User: Which surface of the BREX-3 system P-loop-containing protein BrxF does this 91-residue minibinder cover?

Target: MKLLSTLIKSFNVNMDLLKKITIPIIFCSLEPRLIKLIDECKYQKLSLNLELSKTLLKKEIHNRTQFVTDEVMEIVNSKHGPIFLIDYEMLFDPRYQIDVIKLFCELSRKTQIIVKWCGTFEDNHLIFATPDYSDYHSYNINNYQIICVN

Starting binder: GKETEEELKLMLEQAKKTSDFGQAMYELLKKYASTEEQKKAAKELEGLLDKFDKAYKNKDPEAYDLALKINAVLGENGLSKDEIEEIKESN

Modelled complex:
């Protein structure tokens, strides 16, 4: 059985939705109205590029790239309240072998998570980079329990 | 081994993407830094970017550690995304 996502338009996003989510919301674009709503709902901006880089500097990269997921979960679980993920592109490093959308879903089990998608969205796929790059990823949103706002 | 060489290649490619982003952010920070912390970060970034260039040219794995340090400086004391958007809207 495939997991089903919900694709909605920006005008369908309101404070009730943002206050009550139990699955990730992934914004493919952000307009000023949405930014204001996110701020009003007290979402805390979190840069994983910053926090993960600080943590990884304390570890050897050797045989330990698989710990990246655990480090991300520790960083996010240490926060209290809703999280707006704004910088996370390093997660697409092919050495880490992370399904980033699945990771967002796992994070949302304990913490309300919204994300600004850092790539493009086309034909129900969240896309990072292009196929000729080693960090290219394409995610069919129909494989995940997420709300995608386009 | 060959797998070690491929892993180093992938690592250097990812580090280079970070350094290129870091170079672009350094140039904005030089121009728009408003706090003493941001000004100190610009100077620290200059040194890190110079060291990165040398390590990258030598295919030195240290380039990855330098990329992580660049990310940390940018996130700690660089321009925030809100500040970058304000600069874009003002220009």
């Amino acid at each position: 059985m495939k997991l089903l996502s919900t694709l909605i338009k920006s005008f369908n996003v309101n404070m009730d939705l943002l206050k009550k989510i139990t699955i990730p919301i992934i914004f493919c674009s952000l307009e000023p109205r949405l930014i204001k709503l996110i701020d009003e709902c007290k979402y805390q901006k979190l840069s994983l590029n910053l926090e993960l880089s600080k943590t990884l500097l304390k570890k050897e990269i050797h045989n330990r790239t698989q710990f990246v997921t655990d480090e991300v979960m520790e960083i996010v679980n240490s926060k209290h309240g809703p999280i707006f993920l704004i910088d996370y592109e390093m997660l697409f490093d092919p050495r880490y072998q992370i399904d980033v959308i699945k990771l967002f879903c796992e994070l949302s089990r304990k913490t309300q998570i919204i994300v600004k998608w850092c790539g493009t969205f086309e034909d129900n796929h969240l896309i990072f980079a292009t196929p000729d790059y080693s960090d290219y990823h394409s995610y069919n949103i129909n494989n995940y329990q997420i709300i995608c706002v386009n | 081994g060959k797998e070690t060489e491929e892993e180093l290649k992938l690592m250097l490619e990812q580090a280079k993407k970070t350094s290129d982003f870091g170079q672009a952010m350094y140039e904005l920070l030089k121009k728009y830094a408003s706090t003493e912390e941001q000004k100190k970060a610009a100077k620290e970034l200059e040194g890190l970017l110079d060291k990165f260039d040398k390590a990258y040219k030598n295919k030195d794995p240290e380039a990855y550690d330098l990329a992580l340090k660049i990310n940390a400086v940018l996130g700690e004391n660089g321009l925030s995304k809100d500040e970058i958007e304000e600069i874009k809207e003002s220009n």

Expert: It covers a patch of helices and loops where exposed leucines lie among acidic and basic side chains. All structures and binding outcomes here are computed, with no measurements behind them.

User: Take the starting binder as the template, replacing it whenever a step improves on it. Estimate whether Q14→L/Y64→K improves, impairs or maintains binding. Q14, in helix 1, touches target D93, P94 and D135; Y64, in helix 3, hydrogen-bonds to target R95 and Y96.

Expert: It likely impairs binding severely. No reliable pose emerges. Leucine cannot hydrogen-bond through its side chain, and lysine may repel target R95.

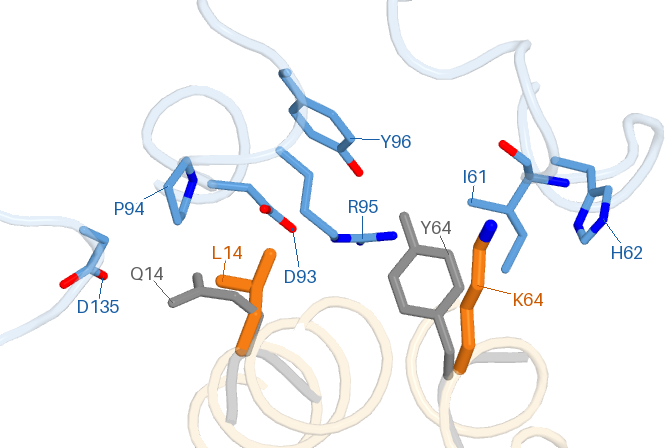
Q14→L/Y64→K is overlaid on the template's pose near target D93, R95 and Y96, with old side chains gray, new ones orange and target residues blue. Only one of the repeated predictions is pictured each time, with dashes for its possible hydrogen bonds; some don't hold up in repeat predictions, and the text doesn't count them.

User: Does S19→A/M25→R disrupt association? Neither helix 1 residue touches the target consistently.

Expert: No, predicted association is promoted, and this becomes the template. Binder R25 forms a salt bridge with target D87, and binder E85 with target K45. Charge pairing plausibly helps, though neither substitution is tested alone.

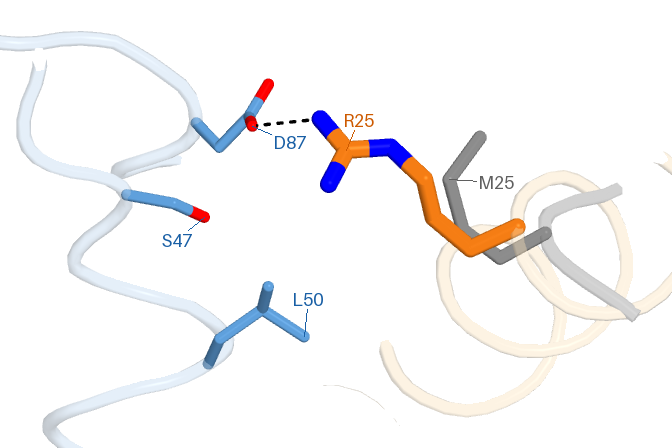
M25→R appears near target L50 and D87, with the old binder overlaid on the new pose.

User: Any binding penalty from E3→L/Q14→R? Loop residue E3 has no stable contact; Q14 hydrogen-bonds to target D135.

Expert: Yes, a large predicted penalty. The binder's placement becomes uncertain, leaving no contacts to explain why.

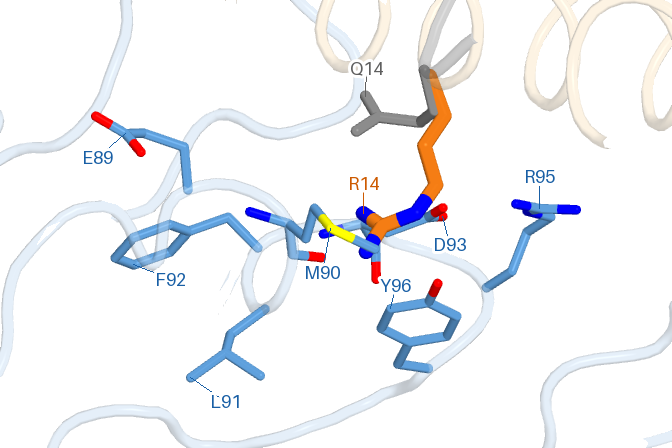
Q14→R is overlaid on the template's pose near target E89, D93 and R95.

User: Predict the consequence of Q14→R/D60→S for target engagement. Q14 has that same bond, and loop residue D60 has no lasting partner.

Expert: Probably much weaker engagement. R14 pairs with target D135 and bonds to the E89 backbone, but the binder moves and its F21 leaves target N49, L50 and D87. The new bonds apparently cannot offset this rearrangement.

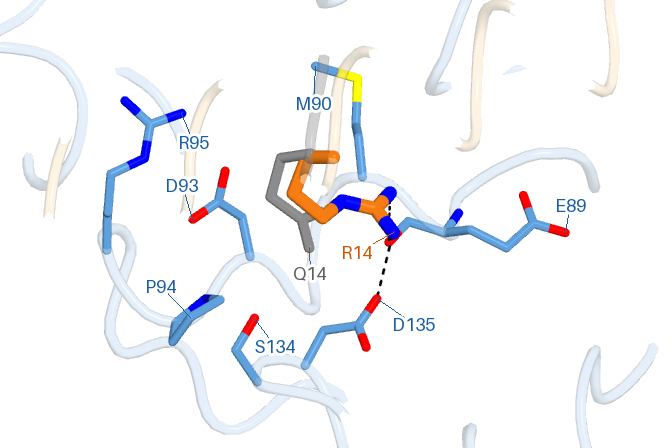
Q14→R is shown with target E89, D93 and D135.

User: Could N71→L/K81→R give a tighter hold? N71, in helix 3, touches target L50 and hydrogen-bonds to S53; K81, in helix 4, rests against target K45 and L46.

Expert: No, the modelled hold is looser. In a shifted pose, L71 meets target N49 and M90, and R81 pairs with target E89. Losing the hydrogen bonds to target S53 and D135 may outweigh those gains.

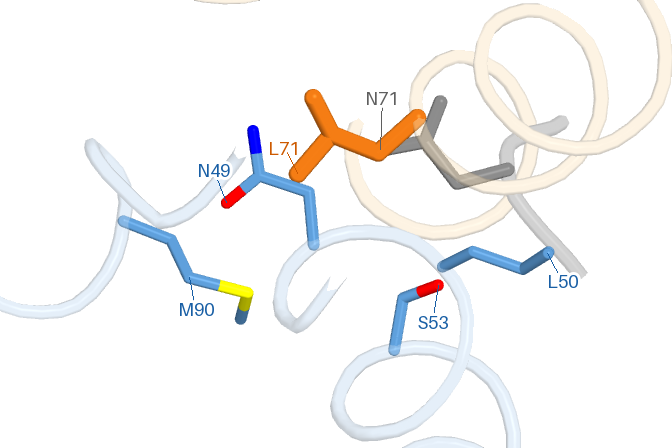
N71→L is shown with target N49, S53 and M90.

User: Estimate how L68→Q/N71→I affects binding. Both helix 3 residues contact target S53, and L68 also lies against target L57.

Expert: It likely impairs binding greatly, with no dependable pose. Swapping polar and nonpolar character may mismatch both sites.

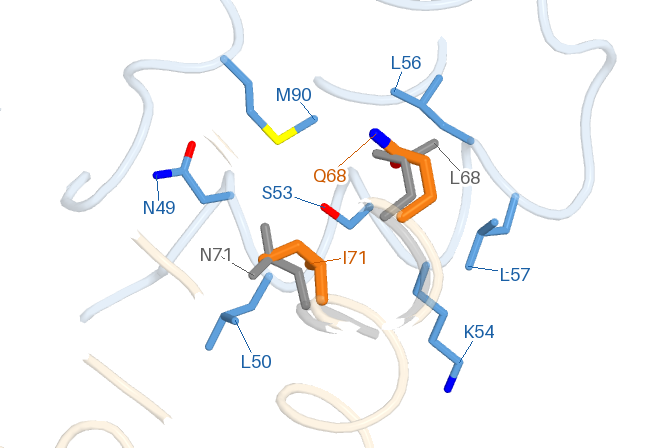
L68→Q/N71→I is overlaid on the template's pose near target L50, S53 and L57.

User: Does F21→H/D65→I disrupt association? F21, in helix 1, covers target N49, L50 and D87; D65, in helix 3, grazes target L57 and I61.

Expert: Yes, predicted association is badly disrupted. Without a trustworthy pose, the cause is unclear.

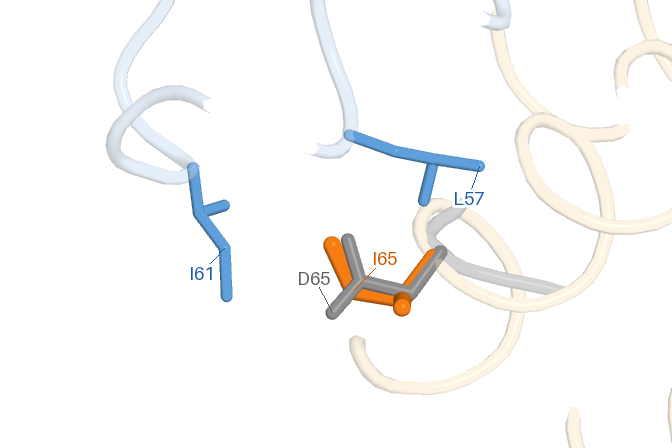
D65→I is overlaid on the template's pose near target L57 and I61.

User: Any penalty from Q14→Y/F21→H/L68→Y/E76→D? The first three touch target D135, L50 and L57 respectively, among others; E76, in helix 3, pairs with target K54.

Expert: Yes, a heavy penalty is expected. Both tyrosines reach target M90, but H21 disengages and the salt bridges to target K54 and D87 disappear. The bulky rings may force the accompanying shift in pose, and aspartate may be too short.

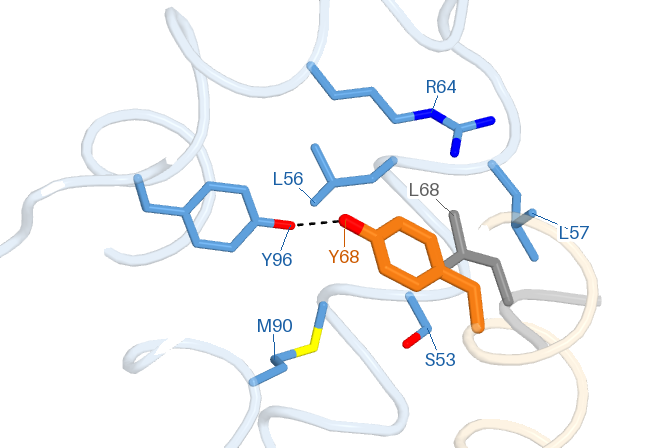
L68→Y is shown with target L57, M90 and Y96.

User: Predict the consequence of Q14→R/A72→I for engagement. Q14 contacts target D93, P94 and D135; A72, in helix 3, touches target K54.

Expert: Probably stronger engagement, and this is the new template. R14 forms a salt bridge with target D135, while I72 spans target L50, S53 and K54. The pose shifts and binder F21 loses its contacts, but helix 3 gains packing. Since Q14→R fares poorly with other partners, isoleucine's larger nonpolar surface may be what makes this combination work.

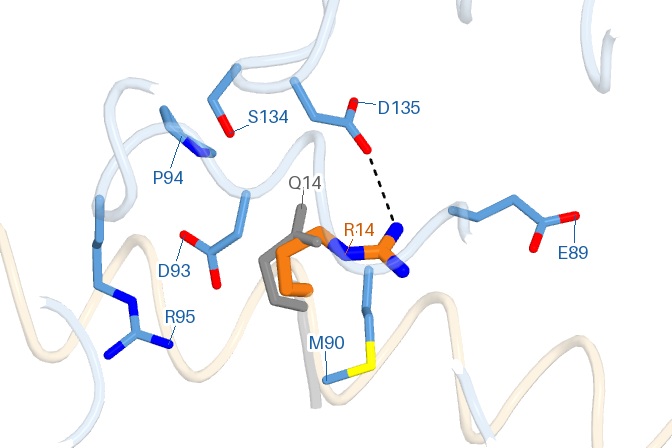
Q14→R is shown with target D93, S134 and D135.

User: Could E3→L/E37→K tighten the hold? Neither E3 nor E37, in helix 2, has a regular target partner.

Expert: No, the predicted hold stays similar, so the template is kept. Binder R14 gains a bond to the target's E89 backbone, but neither new side chain makes lasting contact.

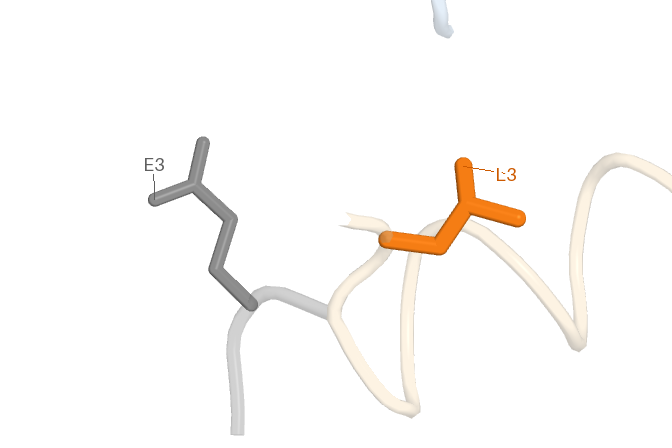
E3→L is shown with the old binder overlaid on the new pose and no target residue nearby.

User: Estimate the effect of M11→E/E13→T/Y64→Q/K81→L. In helix 1, M11 touches target I61 and R95, and E13 bonds to target S134. Y64 bonds to target Y96, and K81 to the target's C118 backbone.

Expert: It likely impairs binding sharply. T13 and L81 lose contact, E11 only brushes the target, and Q64 meets target I61. The pose shifts, taking binder R14 from target D135 toward positively charged R95. Lost bonds and repulsion probably both contribute.

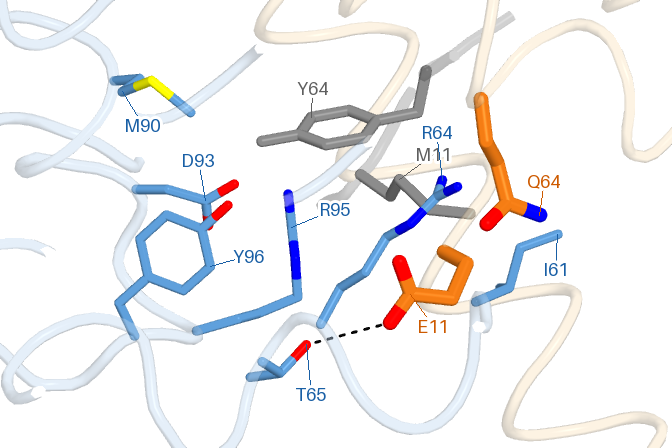
Y64→Q/M11→E is shown with target I61, R95 and Y96.

User: Does E3→L/L10→V/T18→I/F21→E disrupt association? L10, in helix 1, lies against target P94 and R95; the others have no consistent contact.

Expert: No, computed association is promoted, making this the template. L3 reaches target I61, V10 stays against target R95, and I18 and E21 make no stable contact. Binder R14 adds target P94 and S134, and binder R25 regains target D87. Better seating of these arginines may explain the gain, though no single substitution can be credited.

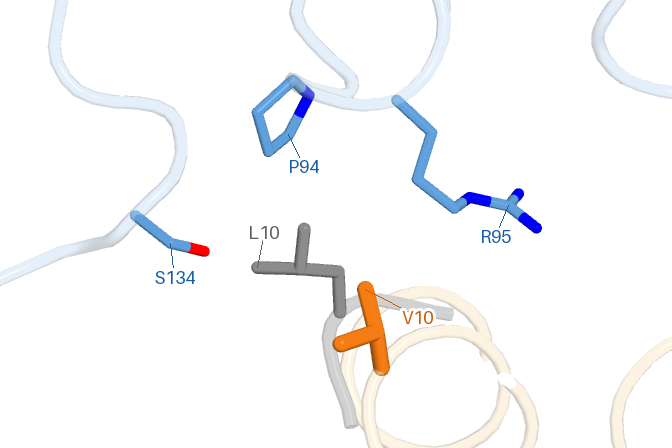
L10→V is shown with target P94, R95 and S134.

User: Any penalty from L3→M/R25→Y/Y64→L/E76→K? On the target, L3 touches I61, R25 pairs with D87 and E89, Y64 bonds to R95 and Y96, and E76 pairs with K54.

Expert: Yes, a steep predicted penalty. Y25 and L64 disengage, while M3 and K76 only skim the surface. Losing salt bridges and hydrogen bonds together is the likely cause.

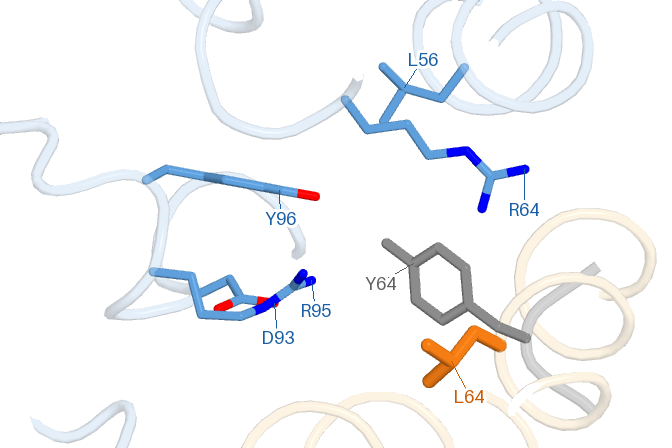
Y64→L is shown with target R95 and Y96.

User: Predict engagement after L3→E/R14→Q/R25→Y/I72→A. L3 and R25 have those same partners; R14 pairs with target D135, and I72 covers target L50, S53 and K54.

Expert: Probably far weaker. E3 and Y25 lack stable contacts, Q14 bonds to target D135 without a charge pair, and A72 hardly reaches the surface. Both electrostatics and packing seem to suffer.

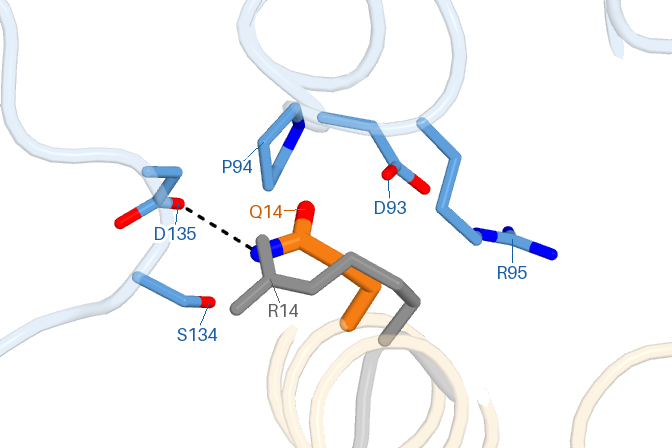
R14→Q is shown with target D93, S134 and D135.

User: Could Y64→K/L68→Y/N71→Y/S80→A give a tighter hold? Y64 bonds to target R95 and Y96, L68 and N71 meet the target helix around S53, and loop residue S80 grazes target I86 and D87.

Expert: No, a much looser hold is predicted. K64 sits near the like charge of target R95. The tyrosines touch target S53, M90 and N49, but the pose moves and helix 1 loses contacts, suggesting crowding as well as repulsion.

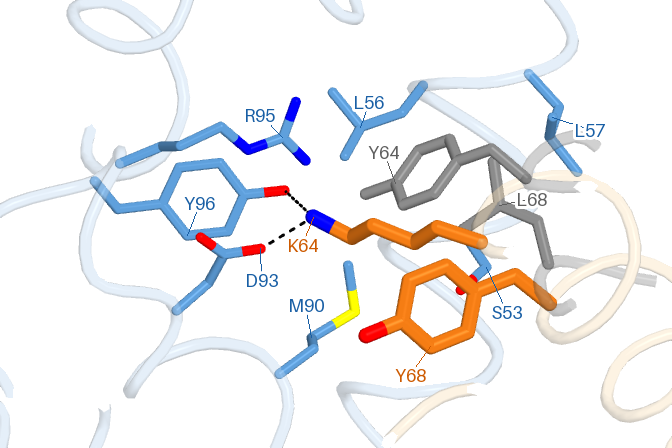
L68→Y/Y64→K is shown with target S53, M90 and R95.

User: Estimate whether D65→S/E83→H changes binding. D65 touches target L57 and pairs with target R64; E83, in helix 4, pairs with target K45.

Expert: It likely impairs binding severely. No convincing pose remains, plausibly because both acidic partners are gone.

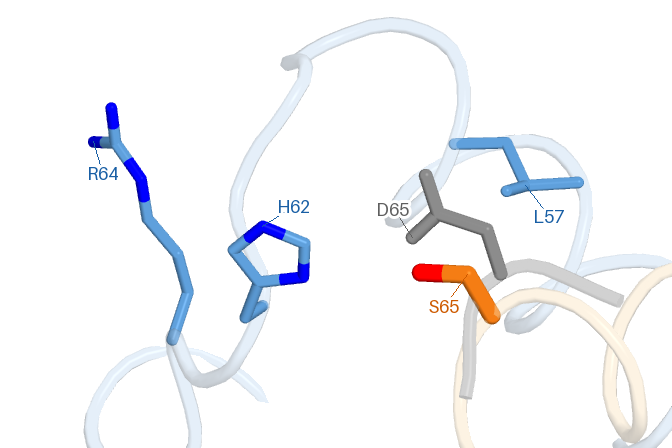
D65→S is shown with target L57, H62 and R64.

User: Does P61→Q/L68→Q disrupt association? In helix 3, P61 brushes target I61, and L68 nestles against target S53, L56 and L57.

Expert: Yes, modelled association is strongly disrupted, with no reliable placement. Glutamine probably suits the leucine patch poorly, although losing proline could also matter.

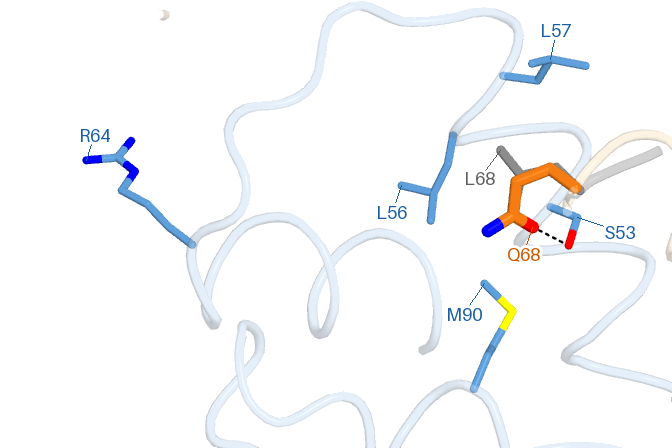
L68→Q is shown with target S53, L56 and L57.

User: Which design comes out best, and what does this target want?

Expert: The template carrying E3→L/L10→V/Q14→R/T18→I/S19→A/F21→E/M25→R/A72→I, whose confidently predicted interface ranks far above the start.

Final binder: GKLTEEELKVMLERAKKIADEGQARYELLKKYASTEEQKKAAKELEGLLDKFDKAYKNKDPEAYDLALKINIVLGENGLSKDEIEEIKESN

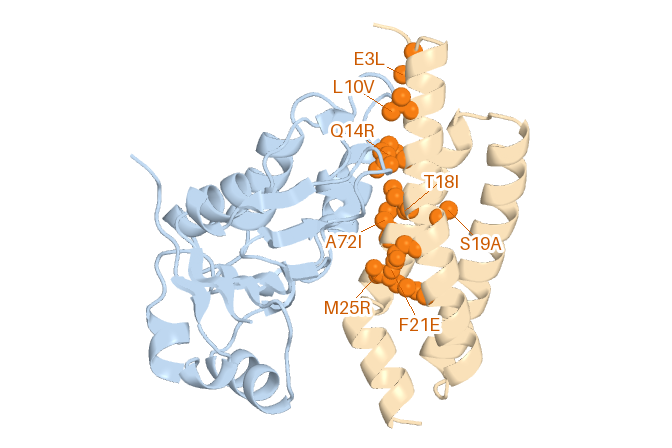
The final complex shows the target in pale blue and the binder in pale orange, with side chains changed from the start as orange spheres.

The predictions favor a nonpolar center ringed by complementary polar groups. Binder L68 and I72 supply aliphatic packing across target L50, L56 and L57, while binder N71 and Y64 hydrogen-bond to target S53, R95 and Y96. Binder arginines at 14 and 25 meet target D135, D87 and E89, with R14 favored only alongside I72. Binder acids at 65, 76 and 83 meet target R64, K54 and K45.

Because substitutions come in groups, individual roles remain inferences. Still, the predictions argue against replacing binder Y64 or N71, putting glutamine or tyrosine at 68, or removing those charge pairs.